# Shaping a minibinder against bacterial N-acetylglutamate synthase

The target is a bacterial N-acetylglutamate synthase, or possibly one domain of it: MVHYDGKQFVAKENSENGEVSSATVFQYKQEGRILTGTYSGGEILTGTLIGLVDDQGHLRFRYNHVNVDYEIRGGECYSIPEQLADGRIRLHEKWKWNDDSRSEGTSIVEEILR

The starting design is a 77-residue minibinder: QIKEEEVTPEDRALVEGAIREAVEAVFAELAADEGATSSTSFDLMNELLAEMMAEYGDKASVSGIFSAVMAIMKELQ

Co-folded model of the target and the binder:
């Protein structure tokens, strides 16, 4: 089972309608089945997320952040883990905005090992 | 560790066909559901992804299944 506590992730890909970029770094914490996190960088001044980790290590969370235009935006994300050959985790993400646009996108984030 | 086996062209076609049928069924369910919202659609596709990973994770990579589901979803929208 994949465990996310103390892991950092960086975005590698994102759909054009997203605001997360390769400058955005995610900090994840996990207590039991509860996932929390923060993220910032690029167009994002500060962001938080909260959600759940299932038995297969899939993530279901809500996210919200303030962008560089001082707009509050948020949405939902479903993430599926892939363990890379070097032991890092890659997350394949399907997300949607909860605002008027209701647009959806995909992204890839990858673990940073230190 | 699960032993890796080479996937034949027939197995790849079978998995892709199964994924297509599953996505088509979700779209049909959404079209028939007068109360469906964008949240309904998102949730159903998340459950479909979870099912495809569970059923075909031993025959295809996470990236392969994810990409196939997303590509077919885009085709059928």
């Amino acid at each position: 089972m994949v465990h996310y506590d103390g892991k950092q992730f960086v975005a590698k890909e994102n759909s054009e309608n997203g605001e997360v970029s390769s400058a955005t770094v995610f900090q994840y914490k996990q207590e039991g089945r509860i996932l929390t996190g923060t993220y910032s960088g690029g167009e994002i001044l500060t962001g938080t997320l909260i959600g759940l980790v299932d038995d297969q290590g899939h993530l279901r969370f809500r996210y919200n952040h303030v962008n560089v235009d001082y707009e509050i935006r948020g949405g939902e994300c479903y993430s599926i883990p892939e363990q890379l050959a070097d032991g890092r985790i890659r997350l394949h993400e399907k997300w949607k905005w909860n605002d008027d646009s209701r647009s959806e996108g995909t992204s890839i984030v990858e673990e940073i090992l230190r | 560790q699960i032993k890796e086996e080479e996937v034949t062209p027939e197995d790849r076609a079978l998995v892709e066909g199964a994924i297509r049928e599953a996505v088509e069924a979700v779209f049909a369910e959404l079209a028939a559901d007068e109360g469906a919202t964008s949240s309904t659609s998102f949730d159903l596709m998340n459950e479909l992804l979870a099912e495809m990973m569970a059923e075909y994770g031993d025959k295809a990579s996470v990236s392969g299944i994810f990409s196939a589901v997303m590509a077919i979803m885009k085709e059928l929208q």

The site lies mostly on the target's β-strands, where Y78 and I80 offer nonpolar surface among charged residues such as R60, E76, K94 and K96. The binder covers it with helices 2 and 3. Every structure and effect described here is computed rather than measured. Each trial alters the current lead, the best design so far, and is compared with it.

## Helices 2 and 3 across the strands

Trial 1 pairs S to N at position 39 with M to R at position 70. On helix 2, S39 grazes target K96, while M70 on helix 3 rests against target K94 and T106. The modelled interface deteriorates sharply, and no reliable binding pose emerges. An arginine beside target K94 may be repelled, though the two substitutions cannot be judged separately.

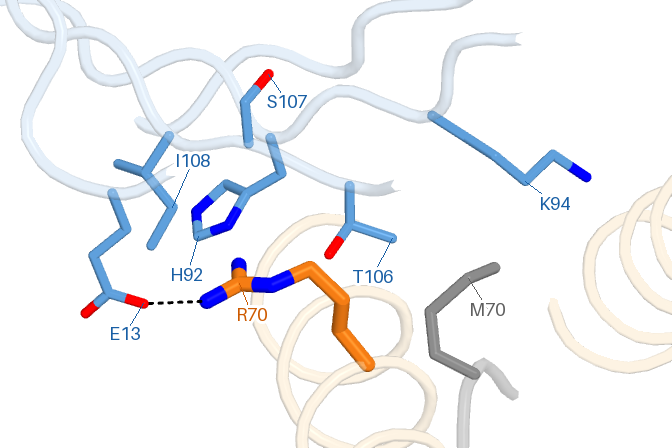
M to R at position 70, with the old side chain gray, the new one orange, and target residues including H92, K94 and T106 blue. Each close-up shows one of several predicted models, with close polar atoms joined by dashes; the discussion ignores those that don't recur across predictions.

Trial 2 changes the same serine near target K96, this time S to D at position 39. The modelled interface improves, and this variant becomes the current lead. D39 forms a salt bridge with target K96, which probably outweighs both the nearby like charge of target E76 and the loss of packing between binder S38 and target R102.

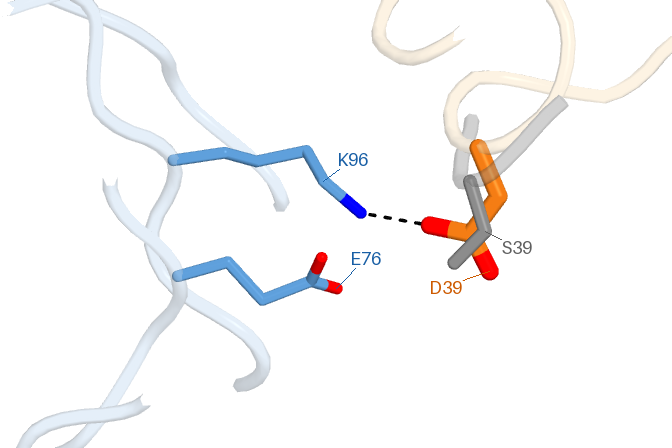
S to D at position 39, with target E76 and K96.

Trial 3 makes F to I at position 66, where the ring on helix 3 lies against target I80, H92, E93, K94 and T106. A large deterioration of the modelled interface follows, leaving the binder's placement uncertain. Isoleucine is still hydrophobic, but its smaller, branched shape probably cannot cover the same surface as a flat ring.

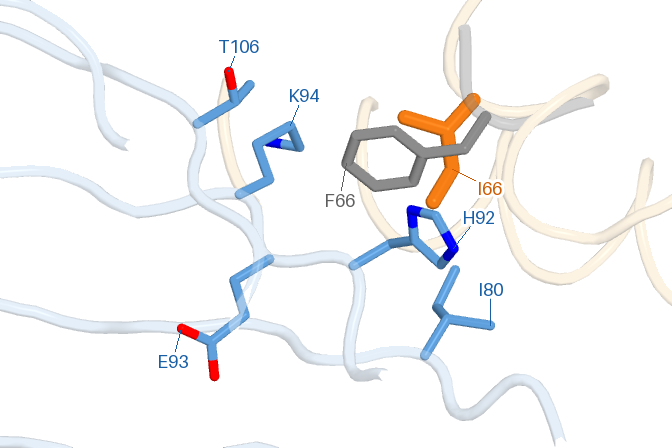
F to I at position 66, with the variant laid onto the earlier design's pose near target I80, H92 and K94.

Trial 4 introduces L to N at position 76, a helix 3 residue with no lasting target contact. The modelled interface is essentially unchanged, so leucine stays. Asparagine does not engage the target either, which likely explains the tolerance.

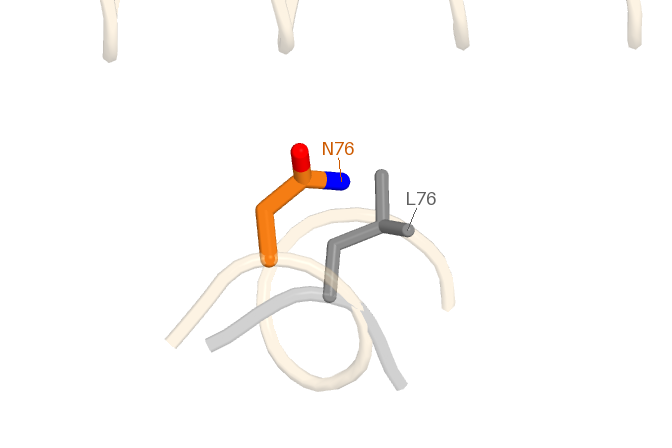
L to N at binder position 76, with no target residue close enough to be drawn.

Trial 5 tests L to V at position 49, whose leucine reaches from helix 2 to target Y78, I80 and K94. Here the modelled interface deteriorates greatly, with no dependable pose. Valine is a carbon shorter and less suited to helices, so it may fall short of this nonpolar patch or unsettle helix 2.

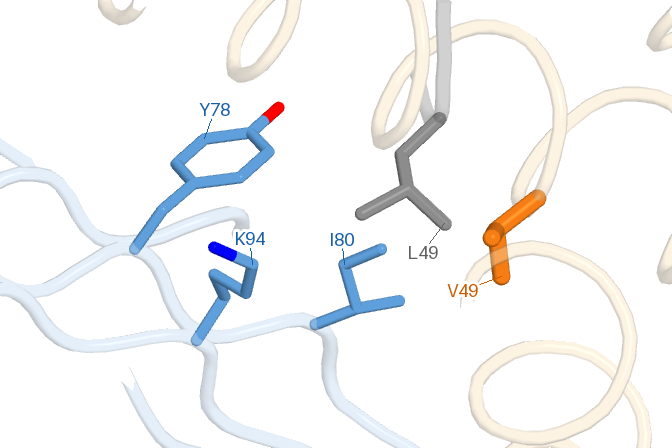
L to V at position 49, with target Y78, I80 and K94.

Trial 6 makes S to T at position 63, where helix 3 brushes target E82 and H92. The modelled interface deteriorates severely, and the binder cannot be placed with confidence. Such light contacts do not explain the size of the effect, although there may be little room for threonine's extra methyl group.

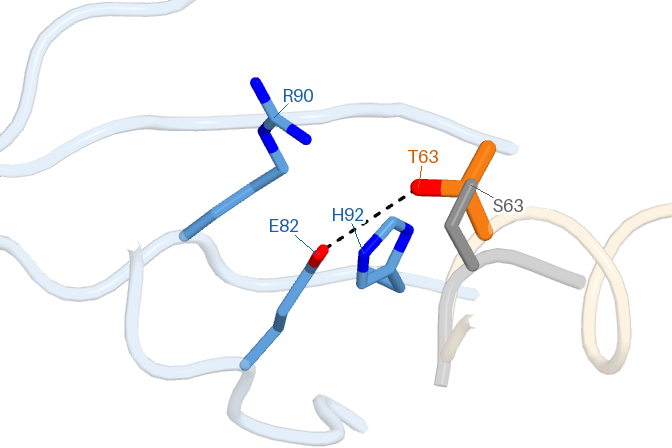
S to T at position 63, with target E82, R90 and H92.

## Around target K94, R102 and E104

Trial 7 combines E to D at position 6, in a loop, with M to R at position 73, on helix 3. Neither original residue touches the target consistently. Together they improve the modelled interface, and both substitutions enter the current lead. D6 still makes no steady contact, whereas R73 forms a salt bridge with target E104. Position 73 therefore looks the likelier contributor, but this trial does not isolate it.

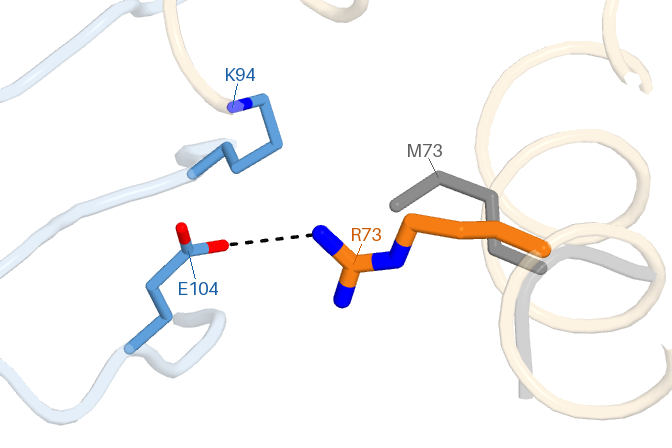
M to R at position 73, with target K94 and E104.

Trial 8 alters helix 2 twice, with F to D at position 42 and N to L at position 46. F42 lies against target E76, K94, W95, K96 and E104 and has a backbone hydrogen bond with K94. N46 touches target Y78 and also hydrogen-bonds to K94. The modelled interface deteriorates heavily, and the pose becomes unreliable. Either substitution could be responsible: aspartate replaces a broad ring with a negative charge near two target glutamates, while leucine's side chain cannot form hydrogen bonds.

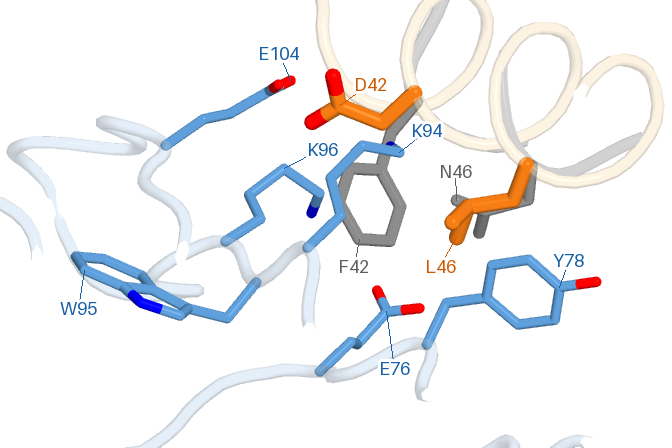
F to D at position 42 and N to L at position 46, with the variant laid onto the earlier design's pose near target E76, Y78, K94 and W95.

Trial 9 makes S to A at position 38, a helix 2 residue that only skims target K96, R102 and E104. The modelled interface holds about level, and serine is kept. Alanine settles against target R102, apparently too minor a contact to matter.

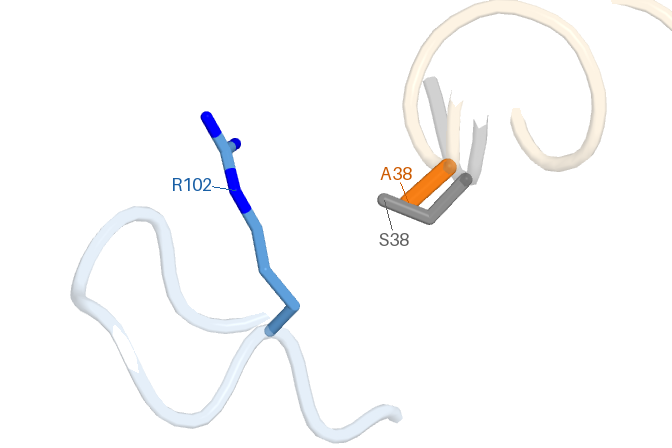
S to A at position 38, with target R102.

## The central patch near target Y78 and H92

Trial 10 joins L to Q at position 49 with F to H at position 66. L49 covers target Y78, I80 and K94, and F66 now meets target H92, E93, K94 and T106. The result is a steep deterioration of the modelled interface, without a trustworthy pose. Both replacements keep much of the original bulk but add polar groups, which are costly to bury without partners. This suggests that size alone is insufficient, though neither substitution is tested by itself.

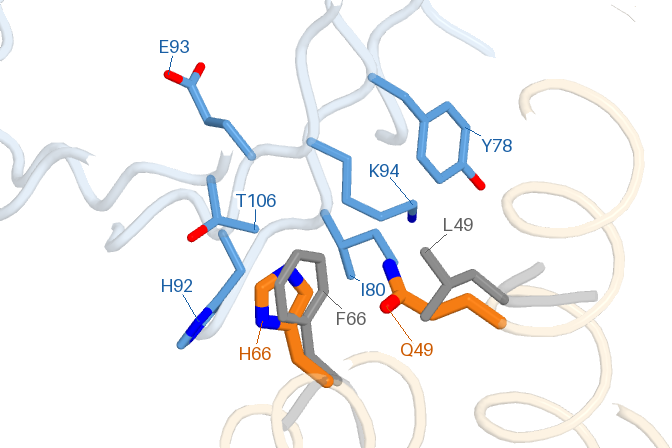
F to H at position 66 and L to Q at position 49, with target Y78, I80, H92 and K94.

Trial 11 couples N to D at position 46 with F to M at position 66. N46 contacts target Y78 and hydrogen-bonds to K94, while F66 sits against target H92, E93, K94 and T106. The modelled interface deteriorates drastically, and no clear pose is predicted. Flexible methionine may fill the ring's space poorly, or aspartate may pay a penalty for partly burying its charge.

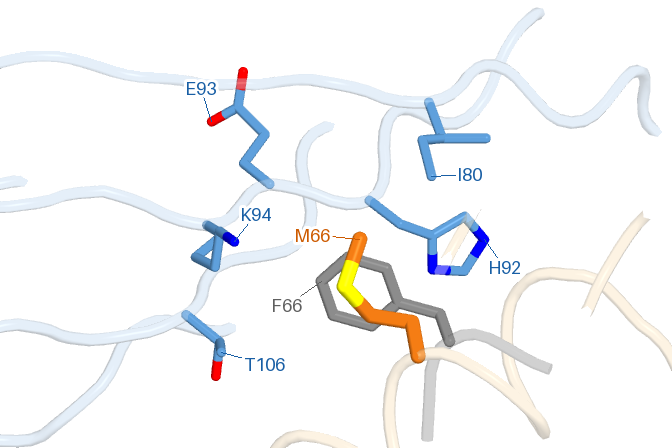
F to M at position 66, with target I80, H92, E93, K94 and T106.

## The flanks at target E104 and E82

Trial 12 makes Q to N at position 1 and R to K at position 73. In the current lead, the terminal Q1 has no persistent target contact, and R73 pairs with target E104. Little changes in the modelled interface, and neither substitution is kept. N1 finds no steady partner, while K73 preserves the salt bridge.

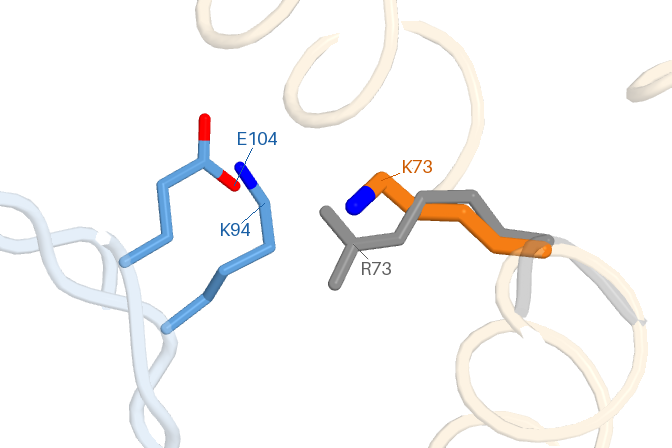
R to K at position 73 in trial 12, with target K94 and E104.

Trial 13 applies R to K at position 73 alone, again replacing the partner of target E104. The modelled interface stays about the same, so arginine remains. Lysine makes the same salt bridge, suggesting that the two positive side chains are interchangeable here.

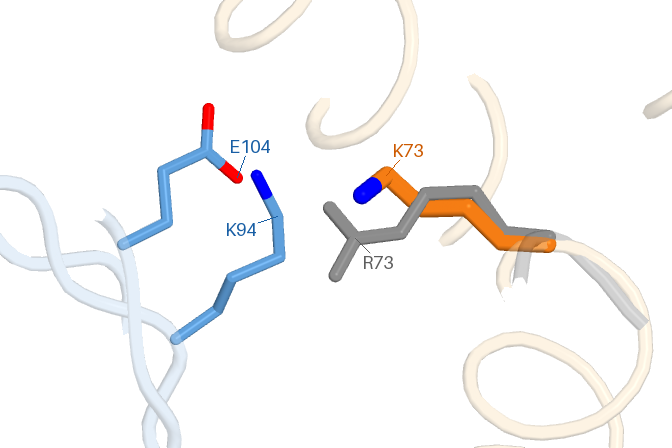
R to K at position 73 in trial 13, with target K94 and E104.

Trial 14 changes neighbours on helix 3, with V to R at position 62 and S to Y at position 63. V62 nestles against target I80, E82 and H92, and S63 lightly touches the latter two. The modelled interface deteriorates by a wide margin. R62 hydrogen-bonds to target Q56 and lies against Q56 and H58, while Y63 meets target E82 and H92. Elsewhere, binder S38 and M53 gain contacts with target R102 and Y78, respectively, but binder F42, L49 and F66 lose theirs with target E104, I80 and T106. The bulkier pair probably shifts the binder, trading central packing for less useful contacts.

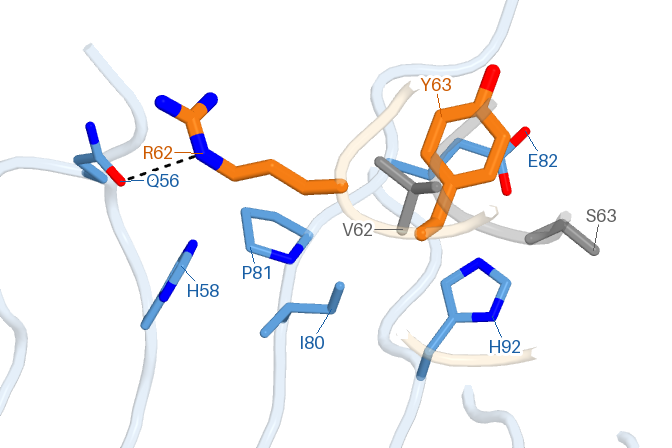
V to R at position 62 and S to Y at position 63, with target Q56, H58, I80, E82 and H92.

Trial 15 makes R to N at position 73, where arginine bridges to target E104. The modelled interface improves, and the variant takes over as the current lead. N73 has no steady target contact, so the contacts do not explain the gain. The salt bridge is evidently dispensable, and a small polar residue may simply suit this edge better than a long side chain.

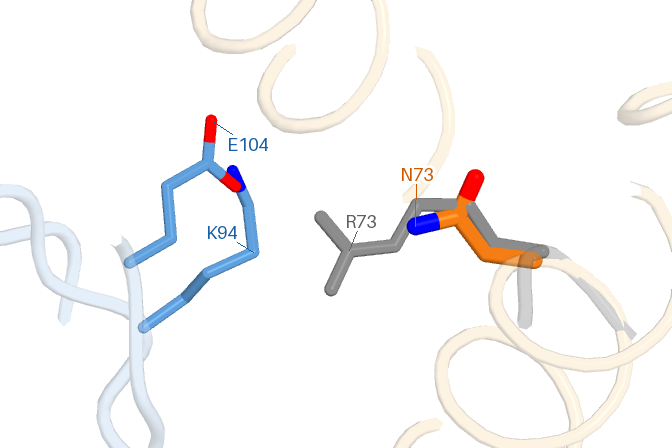
R to N at position 73, with target K94 and E104.

Trial 16 tests V to W at position 62, where valine now rests against target E82 alone. With tryptophan, the modelled interface deteriorates strongly. W62 reaches target I80 and H92, but binder L49 loses its contact with I80, as in trial 14. A large side chain here plausibly crowds the neighbouring packing.

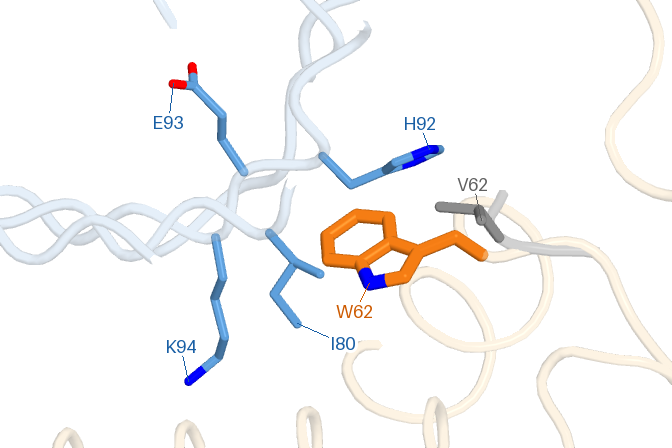
V to W at position 62, with the old binder laid onto the new pose near target I80, H92, E93 and K94.

## The whole interface

The best design overall comes from trial 15: QIKEEDVTPEDRALVEGAIREAVEAVFAELAADEGATSDTSFDLMNELLAEMMAEYGDKASVSGIFSAVMAINKELQ

It differs from the start by E to D at position 6, S to D at position 39 and M to N at position 73. Its modelled interface is greatly improved over the start and is predicted with confidence. In this model, binder Q1 also touches target E82 and Q83, hydrogen-bonding to the backbone of the latter.

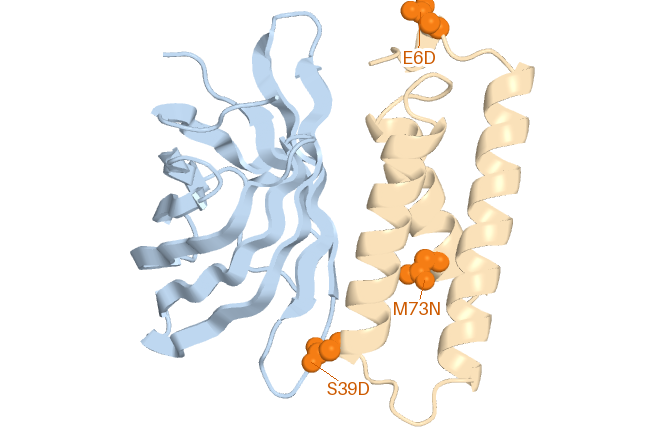
The final complex, with the target pale blue, the binder pale orange and the side chains that differ from the start as orange spheres.

The predictions favor a hydrophobic binder face across the target's strands, with aromatic F42 and F66, leucine at position 49, and M53 and M70 alongside. Single substitutions support L49 and F66 most directly, since F42 and M70 change only in paired trials and M53 is untested. Around this face, the favored polar contacts are binder D39 with target K96, binder N46 with target K94, and the untested binder E47 with target R60.

They also favor small side chains at binder positions 62 and 63, namely valine and serine, and asparagine over a positive residue at position 73. Binder positions 38 and 76 tolerate the substitutions tried. The changes to avoid, on these predictions, are shrinking the central hydrophobic residues, making them polar or charged, and adding bulk near target E82 and H92, even when that bulk creates new contacts.